A binder to this site had to cover exposed hydrophobic side chains and backbone along a set of strands, while also accommodating the mixed charges of those strands and a neighbouring helix. The target was a bacterial acylphosphatase-like domain-containing protein, and the binder was an antibody Fv. No binding was measured: all structures were modelled, and every outcome reflects a calculated assessment of the interface.

Target sequence: MHKCLIITFSVLSQDDFLRGFIQKNAAKFGLEGTAQFIEDGLVKIHACGAKDEVDNFLDLLHKSAAEKGLEDIEIEPFMKDRDFRGIFRVIGEE

Starting design: VH: EVQLQQSGPELEKPGASVKISCKASGYTLQVKQFNWVKQSNGKSLEWIGNIKPLTGKISYNQKFKGRATLTVDKSSSTAYMQLKSLTSEDSAVYYCARITHSHVGFAYWGQGTTLTVSS VL: DIQMTQSPASLSASVGETVTITCRASKNVGSFLAWYQQKQGKSPQLLVYNADDLEEGVPSRFSGSGSGTQFSLKINSLQPEDFGSYYCQHSLENPPTFGGGTKLEIK

Structure prediction before any mutation:
């Protein structure tokens, strides 16, 4: 079973280690989508994949929240409306 | 272990306003947005709207837009739903409900607040 | 708005029987469907989320299935405490909407 979530949280620091952490683990769980680092420390992730792997990624974010400074993790469903081509990318604020 | 305690029953006249509260207790870091649901005649369930704590974003069902106002006091973990210009069709039980950190099902429900609007 | 059509509207069954309640969405909602139980005079209680995931504490005799537009809640080996009303709800987009409900009476 396949699902897509928008995962939103805030961070105090948007350093390369956080970006690498997100990209590495989303790829490890076989997810496709994007992570957008937005001004004011807001991070918005569009993650699609197998239901259990999306849940595993979300669980990892919650377990890592204190260490990585992730605050107020929120989720929102969406239907995939574009082809992510099996790739998860971390992108900067545009 | 999360509990949602709502304010008590309300009796109002047509044209009045009412404000219903929903206080969250327990471990609230894992309990997300507040949703409000109307139940008419003990059966029909309708979503009124929600408020998301991270962004402060409020979404309304168009049926209630302009009459319902959702607010939250983060310091007391209390959400409020105000409904103005009451009619007898607003007589119903009103629930607050919250999702968890892991899914968007309404896992936690308040006990309900009965509103009776009669002339 | 996405319309949720639930059937049957009422159902009578004996303790120990297996029943199935169905829910149809007017639009593909993926797996974003929940089932609630509501006993007379009480708040709704979540049974199933994500179409087939059982909420913690819910007996394993309850199971959800389906995806897209067609969903089912199955209750195996009915118990006396299972009587009440059951509602499906999609959560894909705003407004989330509920089915009309199924009243389950135990005979």
């Amino acid at each position: 079973m396949h699902k897509c979530l928008i995962i939103t949280f805030s961070v105090l620091s948007q350093d390369d280690f956080l970006r690498g952490f997100i990209q590495k683990n989303a790829a490890k769980f076989g997810l496709e989508g994007t992570a957008q680092f937005i001004e004011d420390g807001l991070v918005k992730i569009h993650a699609c994949g197998a239901k259990d792997e999306v849940d595993n990624f979300l669980d990892l974010l919650h377990k890592s929240a204190a260490e990585k400074g992730l605050e107020d993790i929120e989720i929102e469903p969406f239907m995939k409306d574009r082809d992510f081509r099996g790739i998860f990318r971390v992108i900067g604020e545009e | 272990e999360v509990q949602l305690q709502q304010s008590g029953p309300e009796l109002e006249k047509p044209g009045a306003s009412v404000k219903i509260s929903c206080k969250a207790s327990g471990y609230t870091l894992q309990v997300k947005q507040f949703n409000w649901v109307k139940q008419s005649n003990g059966k029909s369930l309708e979503w009124i709207g929600n408020i998301k704590p991270l962004t402060g974003k409020i979404s309304y069902n168009q049926k209630f837009k302009g009459r319902a106002t959702l607010t939250v006091d983060k310091s007391s973990s209390t959400a409020y739903m105000q409904l103005k210009s009451l009619t007898s069709e607003d007589s119903a039980v009103y629930y607050c409900a919250r999702i968890t950190h892991s899914h968007v099902g309404f896992a936690y429900w308040g006990q309900g607040t009965t509103l009776t609007v009669s002339s | 708005d996405i319309q949720m059509t639930q059937s049957p509207a009422s159902l009578s069954a004996s303790v120990g029987e297996t029943v199935t309640i169905t829910c149809r969405a007017s639009k593909n909602v993926g797996s974003f469907l929940a089932w609630y139980q509501q006993k007379q005079g009480k708040s709704p209680q979540l049974l199933v989320y994500n179409a087939d995931d059982l909420e913690e504490g819910v007996p394993s005799r309850f199971s959800g299935s389906g995806s897209g537009t067609q969903f089912s809640l199955k209750i195996n080996s009915l118990q006396p405490e299972d009587f009440g009303s059951y509602y499906c709800q999609h959560s894909l987009e705003n407004p989330p909407t509920f089915g009309g409900g199924t009243k389950l009476e135990i005979k």

The prefixes H: and L: mark the antibody's heavy and light chains, and residues without a prefix belong to the target. Numbering runs sequentially along each chain.

The first candidate combined T to L at position H:100 and H to W at position H:101, both in CDR-H3, with N to K at position L:28 in CDR-L1. H:H101 had rested against H62 with a backbone hydrogen bond, while H:T100 grazed I75 and L:N28 grazed M79. Predicted binding was essentially unchanged, so the starting design stayed. H:W101 covered L58, D59 and H62 without the hydrogen bond, L:K28 made no lasting contact, and H:K32 gained a salt bridge with D72. Gains and losses may have cancelled.

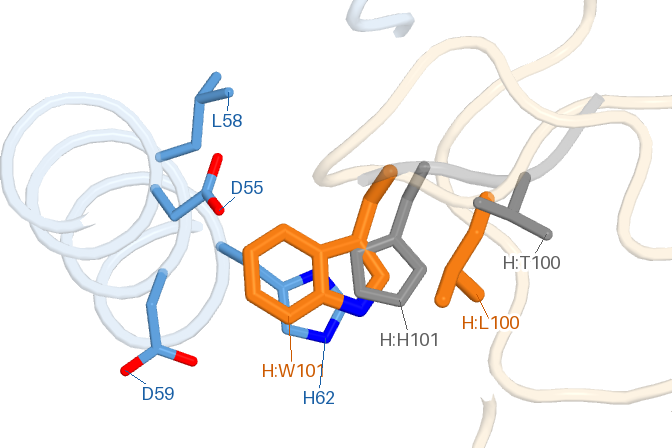
H to W at position H:101 and T to L at position H:100 near D55, L58, D59 and H62, with old side chains gray, new ones orange and target residues blue. Dashes in these pictures mark polar contacts in a single prediction; the text counts only contacts that most of the models share.

Next came S to I at position L:31, where the CDR-L1 serine had touched M1. This candidate outperformed the start in silico and became the best design so far. The isoleucine reached K3 and K51 as well as M1, probably because a larger nonpolar group could nestle against the methionine and the hydrocarbon stems of the lysines.

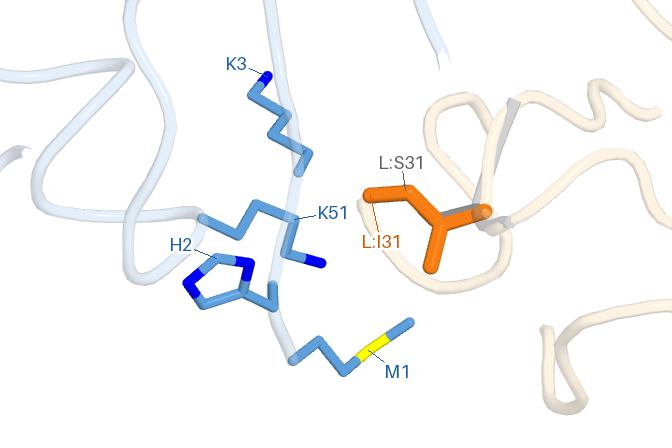
S to I at position L:31, with M1, H2, K3 and K51.

Three replacements followed: L to I at position H:54, F to P at position L:32 and N to R at position L:50. In CDR-H2, H:L54 had contacted T8, F9, D72 and E74, hydrogen-bonding to the last through its backbone. L:F32 had lain against K3, L5 and P77, and L:N50 had skimmed M1, K3, K51 and D55. Binding was predicted to weaken greatly. No reliable complex emerged, leaving the cause unresolved.

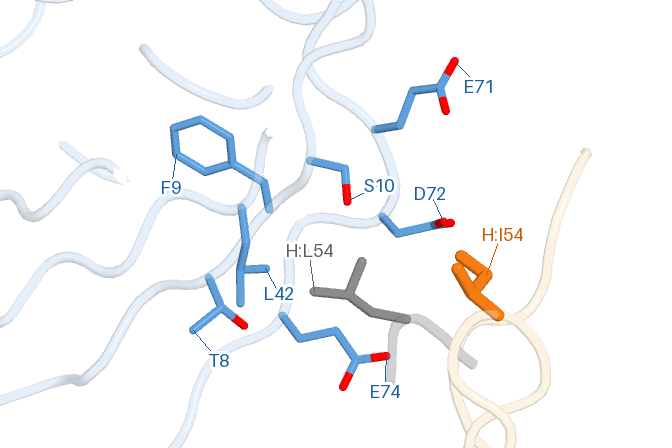
L to I at position H:54, overlaid on the earlier pose near T8, F9, D72 and E74.

Another candidate joined L to I at position H:54 with V to P at position H:104 and F to L at position L:32. Besides the two contacts just described, this altered the CDR-H3 valine that sat against I75 and P77. It underperformed badly in silico. Its placement was uncertain, though disturbing three hydrophobic contacts at once was a plausible cause.

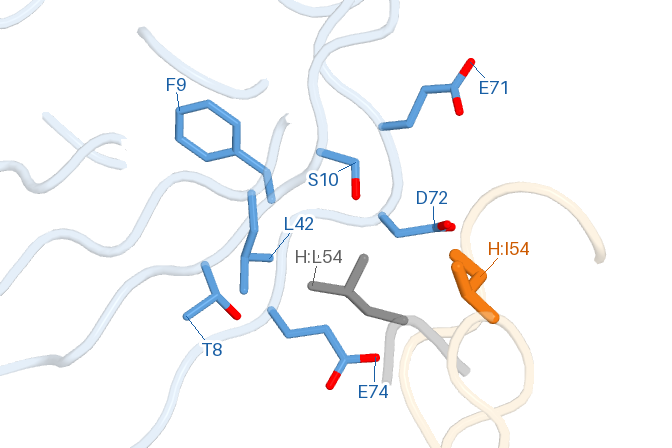
L to I at position H:54, superposed on the earlier pose beside T8, F9, L42 and E74.

F to Y at position L:32 was then paired with L to E at position L:92. The phenylalanine had covered K3, L5 and P77, and the CDR-L3 leucine had covered F78 and M79. Predicted binding fell sharply. The model found no dependable arrangement, perhaps because both replacements brought polar groups to largely nonpolar surfaces.

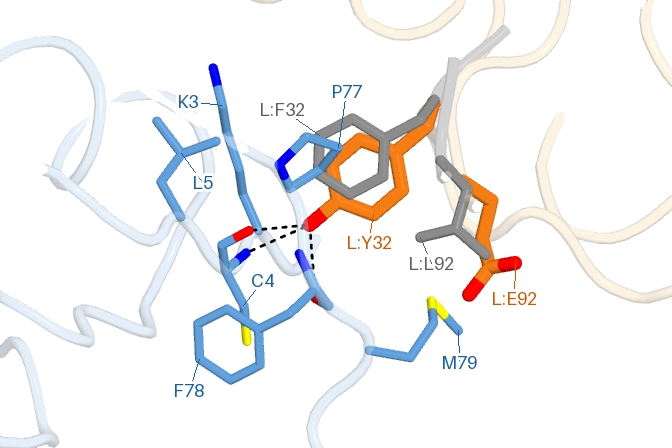
F to Y at position L:32 and L to E at position L:92, with K3, L5, P77, F78 and M79.

The next set was S to T at position H:102, D to N at position L:52 and L to G at position L:92. H:S102 had brushed K3, D55, L58 and I75, L:D52 in CDR-L2 had touched M1 and formed a salt bridge with K51, and L:L92 had contacted F78 and M79. The candidate performed about level in silico and was not adopted. H:T102 settled against D55 and L58 and made a backbone hydrogen bond to K3. This possibly offset the reduced contact at L:G92, the exchange of a salt bridge for a hydrogen bond at L:N52, and the loss of the H:H101 bond to H62.

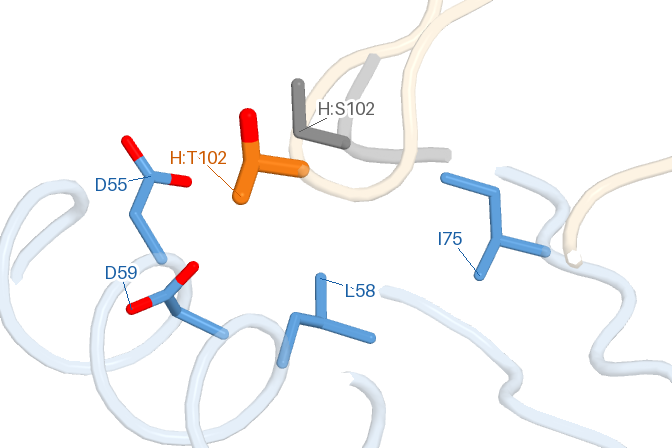
S to T at position H:102, with D55, L58, D59 and I75.

P to G at position H:53 and N to R at position L:28 changed residues that only grazed E74 and M79, respectively. The pair was predicted to weaken binding. Both contacts remained faint and offered no explanation, although glycine may have loosened CDR-H2.

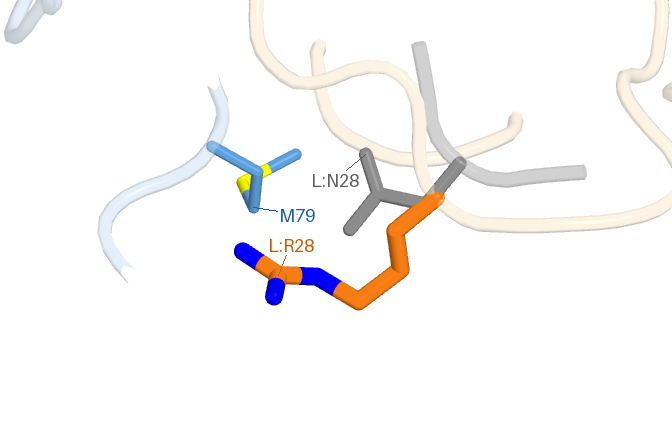
N to R at position L:28, beside M79.

L to F at position H:54 came with H to K at position H:101. The leucine had lain among T8, F9, D72 and E74, and the histidine against H62. This combination outperformed the best design so far in silico and took its place. H:K101 kept the packing and backbone hydrogen bond at H62, whereas H:F54 contacted only D72. These sparser contacts did not explain the gain, and neither replacement could be credited alone.

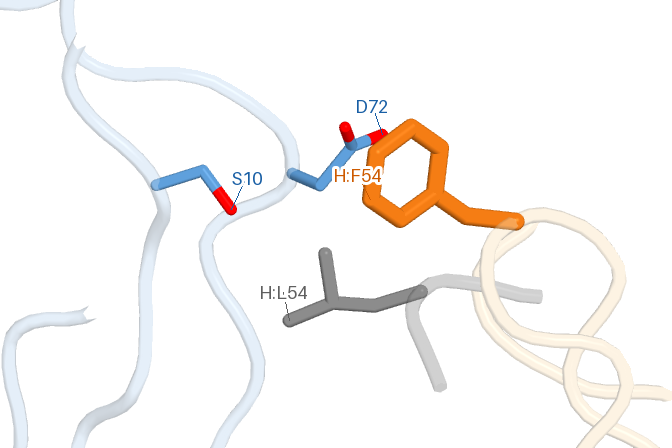
L to F at position H:54 near S10 and D72, with the old binder overlaid on the new pose.

D to E at position L:53 was tried with L to G at position L:92. The CDR-L2 aspartate had formed a salt bridge with K51 close to the like-charged D55, and the leucine had rested on F78 and M79. The candidate underperformed in silico. L:E53 kept both charge interactions and added packing on K51, while L:G92 barely reached M79. Lost hydrophobic cover was a possible cause, though an earlier combination had tolerated this glycine.

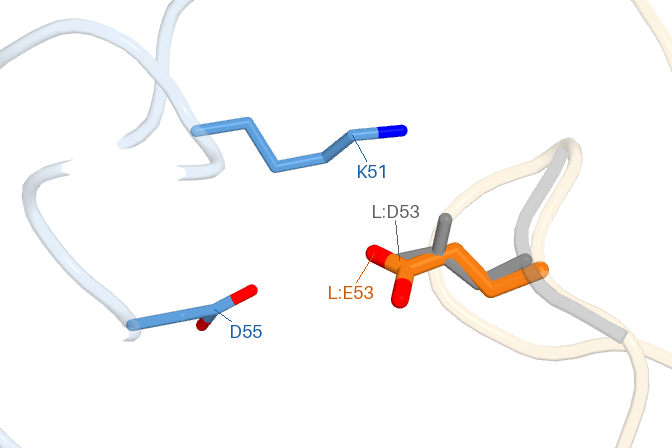
D to E at position L:53, with K51 and D55.

A heavy-chain candidate carried L to F at position H:29, K to R at position H:52 and F to L at position H:54. H:L29 had made no lasting contact, H:K52 had skimmed E74, and H:F54 had touched D72. Modelled binding weakened. H:F29 stayed off the target, H:R52 lay against E76, and H:L54 recovered its broad contacts and backbone bond to E74. More contacts therefore did not ensure a better prediction.

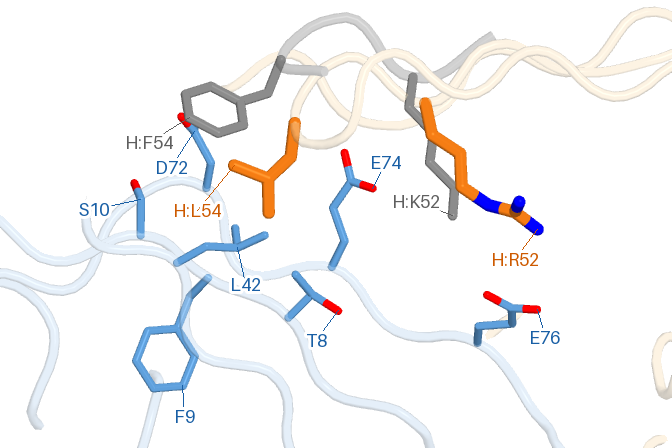
F to L at position H:54 and K to R at position H:52 near T8, F9, D72, E74 and E76, with the old binder overlaid on the new pose.

K to R at position H:52 next accompanied K to N at position H:32 and G to S at position L:30. In CDR-H1, H:K32 had hydrogen-bonded to the backbone of I73, while H:K52 grazed E74 and L:G30 grazed M79. The trio was predicted to strengthen binding, and all three were carried forward. H:N32 and H:R52 both pressed against E74, the arginine now forming a salt bridge. L:S30 brushed H2 and M79, and L:N28 closed in on M79. Better engagement of E74 probably helped, but arginine had also appeared in the preceding, weaker candidate, so its context may have mattered.

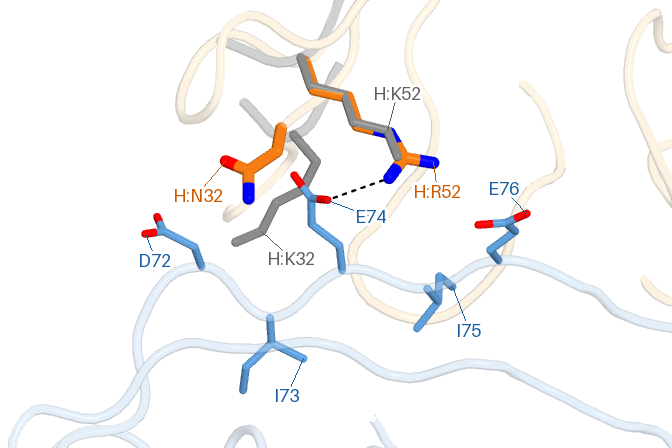
K to R at position H:52 and K to N at position H:32, with D72, I73, E74 and E76.

F to L at position H:54 and F to Y at position L:32 replaced the rings touching D72 and the K3, L5 and P77 patch, respectively. The result underperformed by a wide margin in silico. H:L54 again spread over its former partners. L:Y32 hydrogen-bonded to the backbone of C4 and kept P77 but lost K3 and L5, suggesting that the hydroxyl shifted the ring. The contribution of each replacement was uncertain.

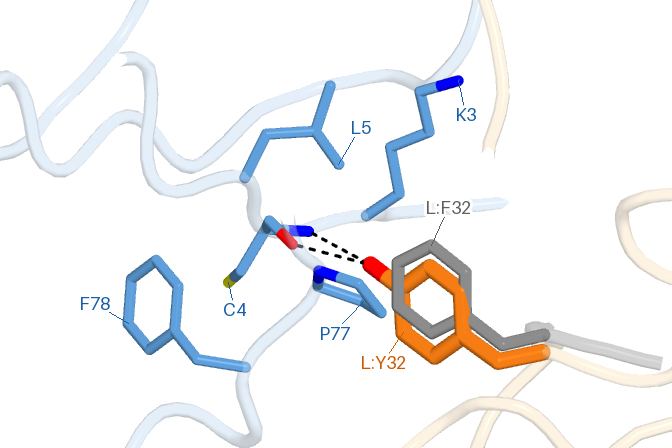
F to Y at position L:32, with K3, C4, L5 and P77.

The following candidate had F to Y at position H:54, S to Q at position L:30 and D to E at position L:53. The old residues had touched D72, brushed H2 and M79, and paired with K51, respectively. A large loss of binding was predicted. H:Y54 and L:E53 kept their predecessors' contacts, while L:Q30 hydrogen-bonded to the backbones of C4 and F78. L:L92 lost its packing on F78, so the glutamine may have displaced a useful hydrophobic contact.

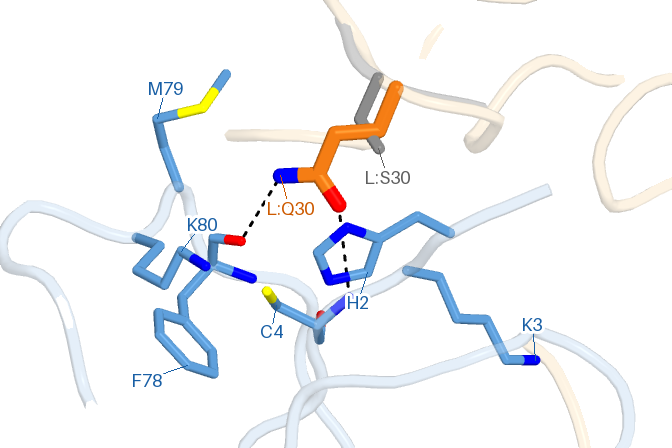
S to Q at position L:30, with H2, C4, F78 and M79.

F to D at position L:32 and D to V at position L:53 altered the ring over K3, L5 and P77 and the salt bridge with K51. This pair fell far behind in silico. No trustworthy complex was obtained, but placing a charge on a hydrophobic patch and removing a partner for K51 could both have been costly.

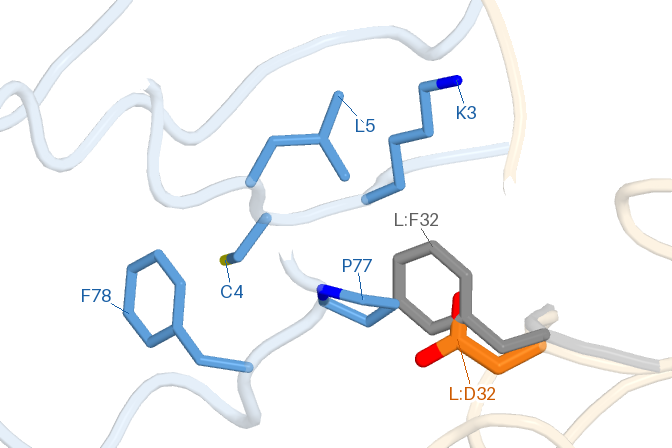
F to D at position L:32, overlaid on the earlier pose near K3, L5 and P77.

F to T at position L:32 changed only the residue covering K3, L5 and P77. It was predicted to weaken binding. Threonine retained just P77, apparently being too small to span the patch.

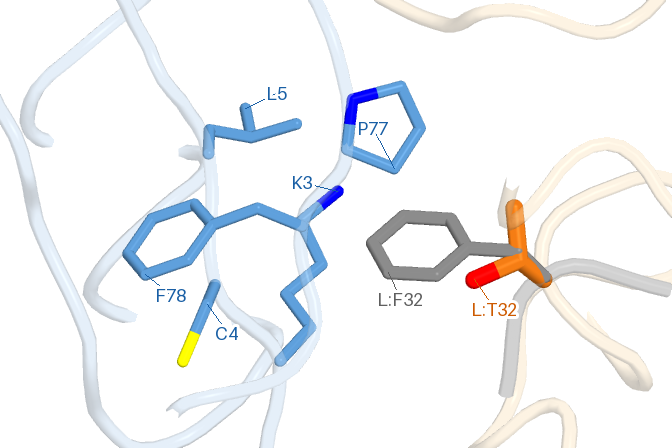
F to T at position L:32, with K3, L5, P77 and F78.

D to H at position L:53 replaced the aspartate that paired with K51 near D55. This candidate underperformed in silico. Histidine still touched K51, but the salt bridge vanished and L:I31 lost its own contact with that lysine. The attraction to K51 seemed to be worth more than relief from repulsion by D55.

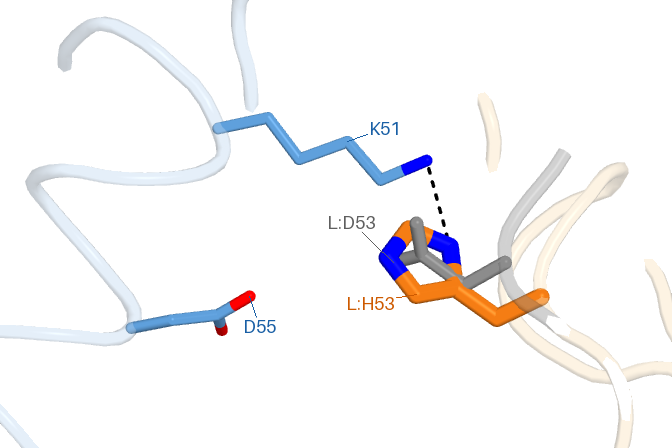
D to H at position L:53, with K51 and D55.

K to T at position H:101 changed the residue lying against H62 and bonded to it through the backbone. Predicted binding declined. Both interactions survived, so the contacts gave no clear reason, although lysine's length or charge may have mattered beside the acidic residues of the helix.

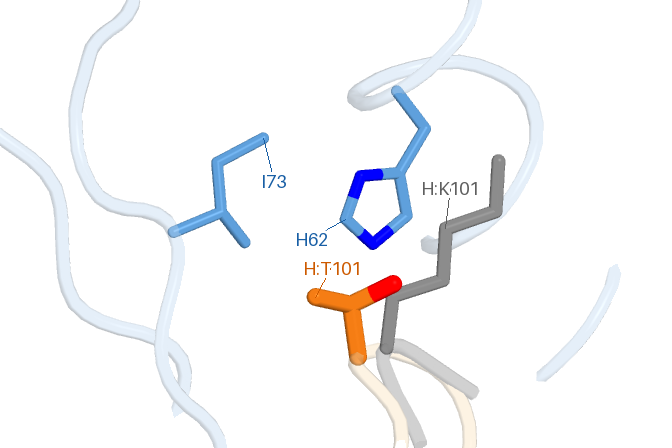
K to T at position H:101, with H62 and I73.

F to R at position L:32 put a long, charged side chain in place of the ring over K3, L5 and P77. It underperformed severely in silico. The complex could not be modelled with confidence, plausibly because arginine suited neither the nonpolar patch nor the positive charge of K3.

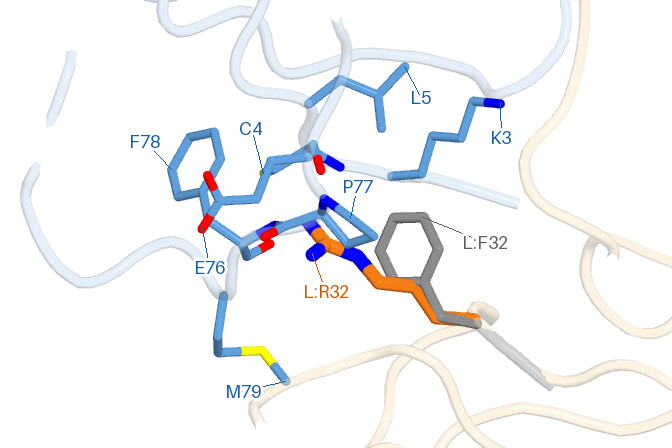
F to R at position L:32, superposed on the earlier pose near K3, L5, E76 and P77.

The best design overall carried H:N32, H:R52, H:F54, H:K101, L:S30 and L:I31. It far outperformed the start in silico, and its interface was modelled with confidence.

Final design: VH: EVQLQQSGPELEKPGASVKISCKASGYTLQVNQFNWVKQSNGKSLEWIGNIRPFTGKISYNQKFKGRATLTVDKSSSTAYMQLKSLTSEDSAVYYCARITKSHVGFAYWGQGTTLTVSS VL: DIQMTQSPASLSASVGETVTITCRASKNVSIFLAWYQQKQGKSPQLLVYNADDLEEGVPSRFSGSGSGTQFSLKINSLQPEDFGSYYCQHSLENPPTFGGGTKLEIK

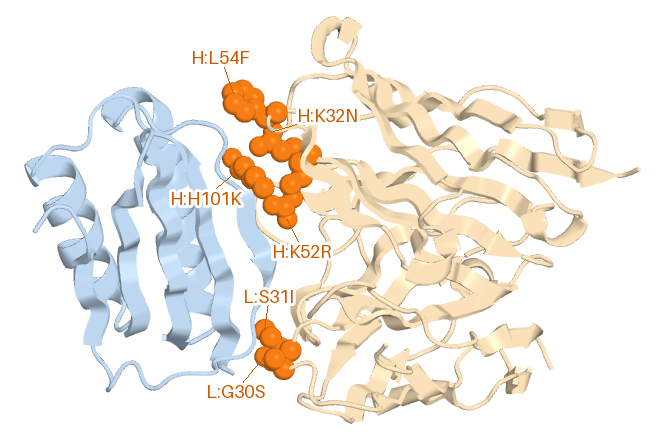
The whole final complex, with the target pale blue, the binder pale orange and side chains that differ from the start shown as orange spheres.

The predictions favored a hydrophobic core with well-placed charges around it. The clearest preference was for phenylalanine at L:32, over K3, L5 and P77, since every candidate that changed it fared worse. Isoleucine at L:31, against M1, K3 and K51, gave the only gain traceable to a single replacement. H:V104 on I75 and P77 and L:L92 on F78 and M79 completed the nonpolar cover, though neither was varied alone.

At the edges, the models favored aspartate at L:53 to pair with K51, which L:D52 also engaged, and lysine over threonine at H:101 beside H62. H:R52 and H:N32 around E74, and H:F54 against D72, were supported only in combinations. The predictions argued against small, polar or charged residues at L:32, against removing the negative charge at L:53, and, more tentatively, against gaining hydrogen bonds at the expense of existing hydrophobic packing.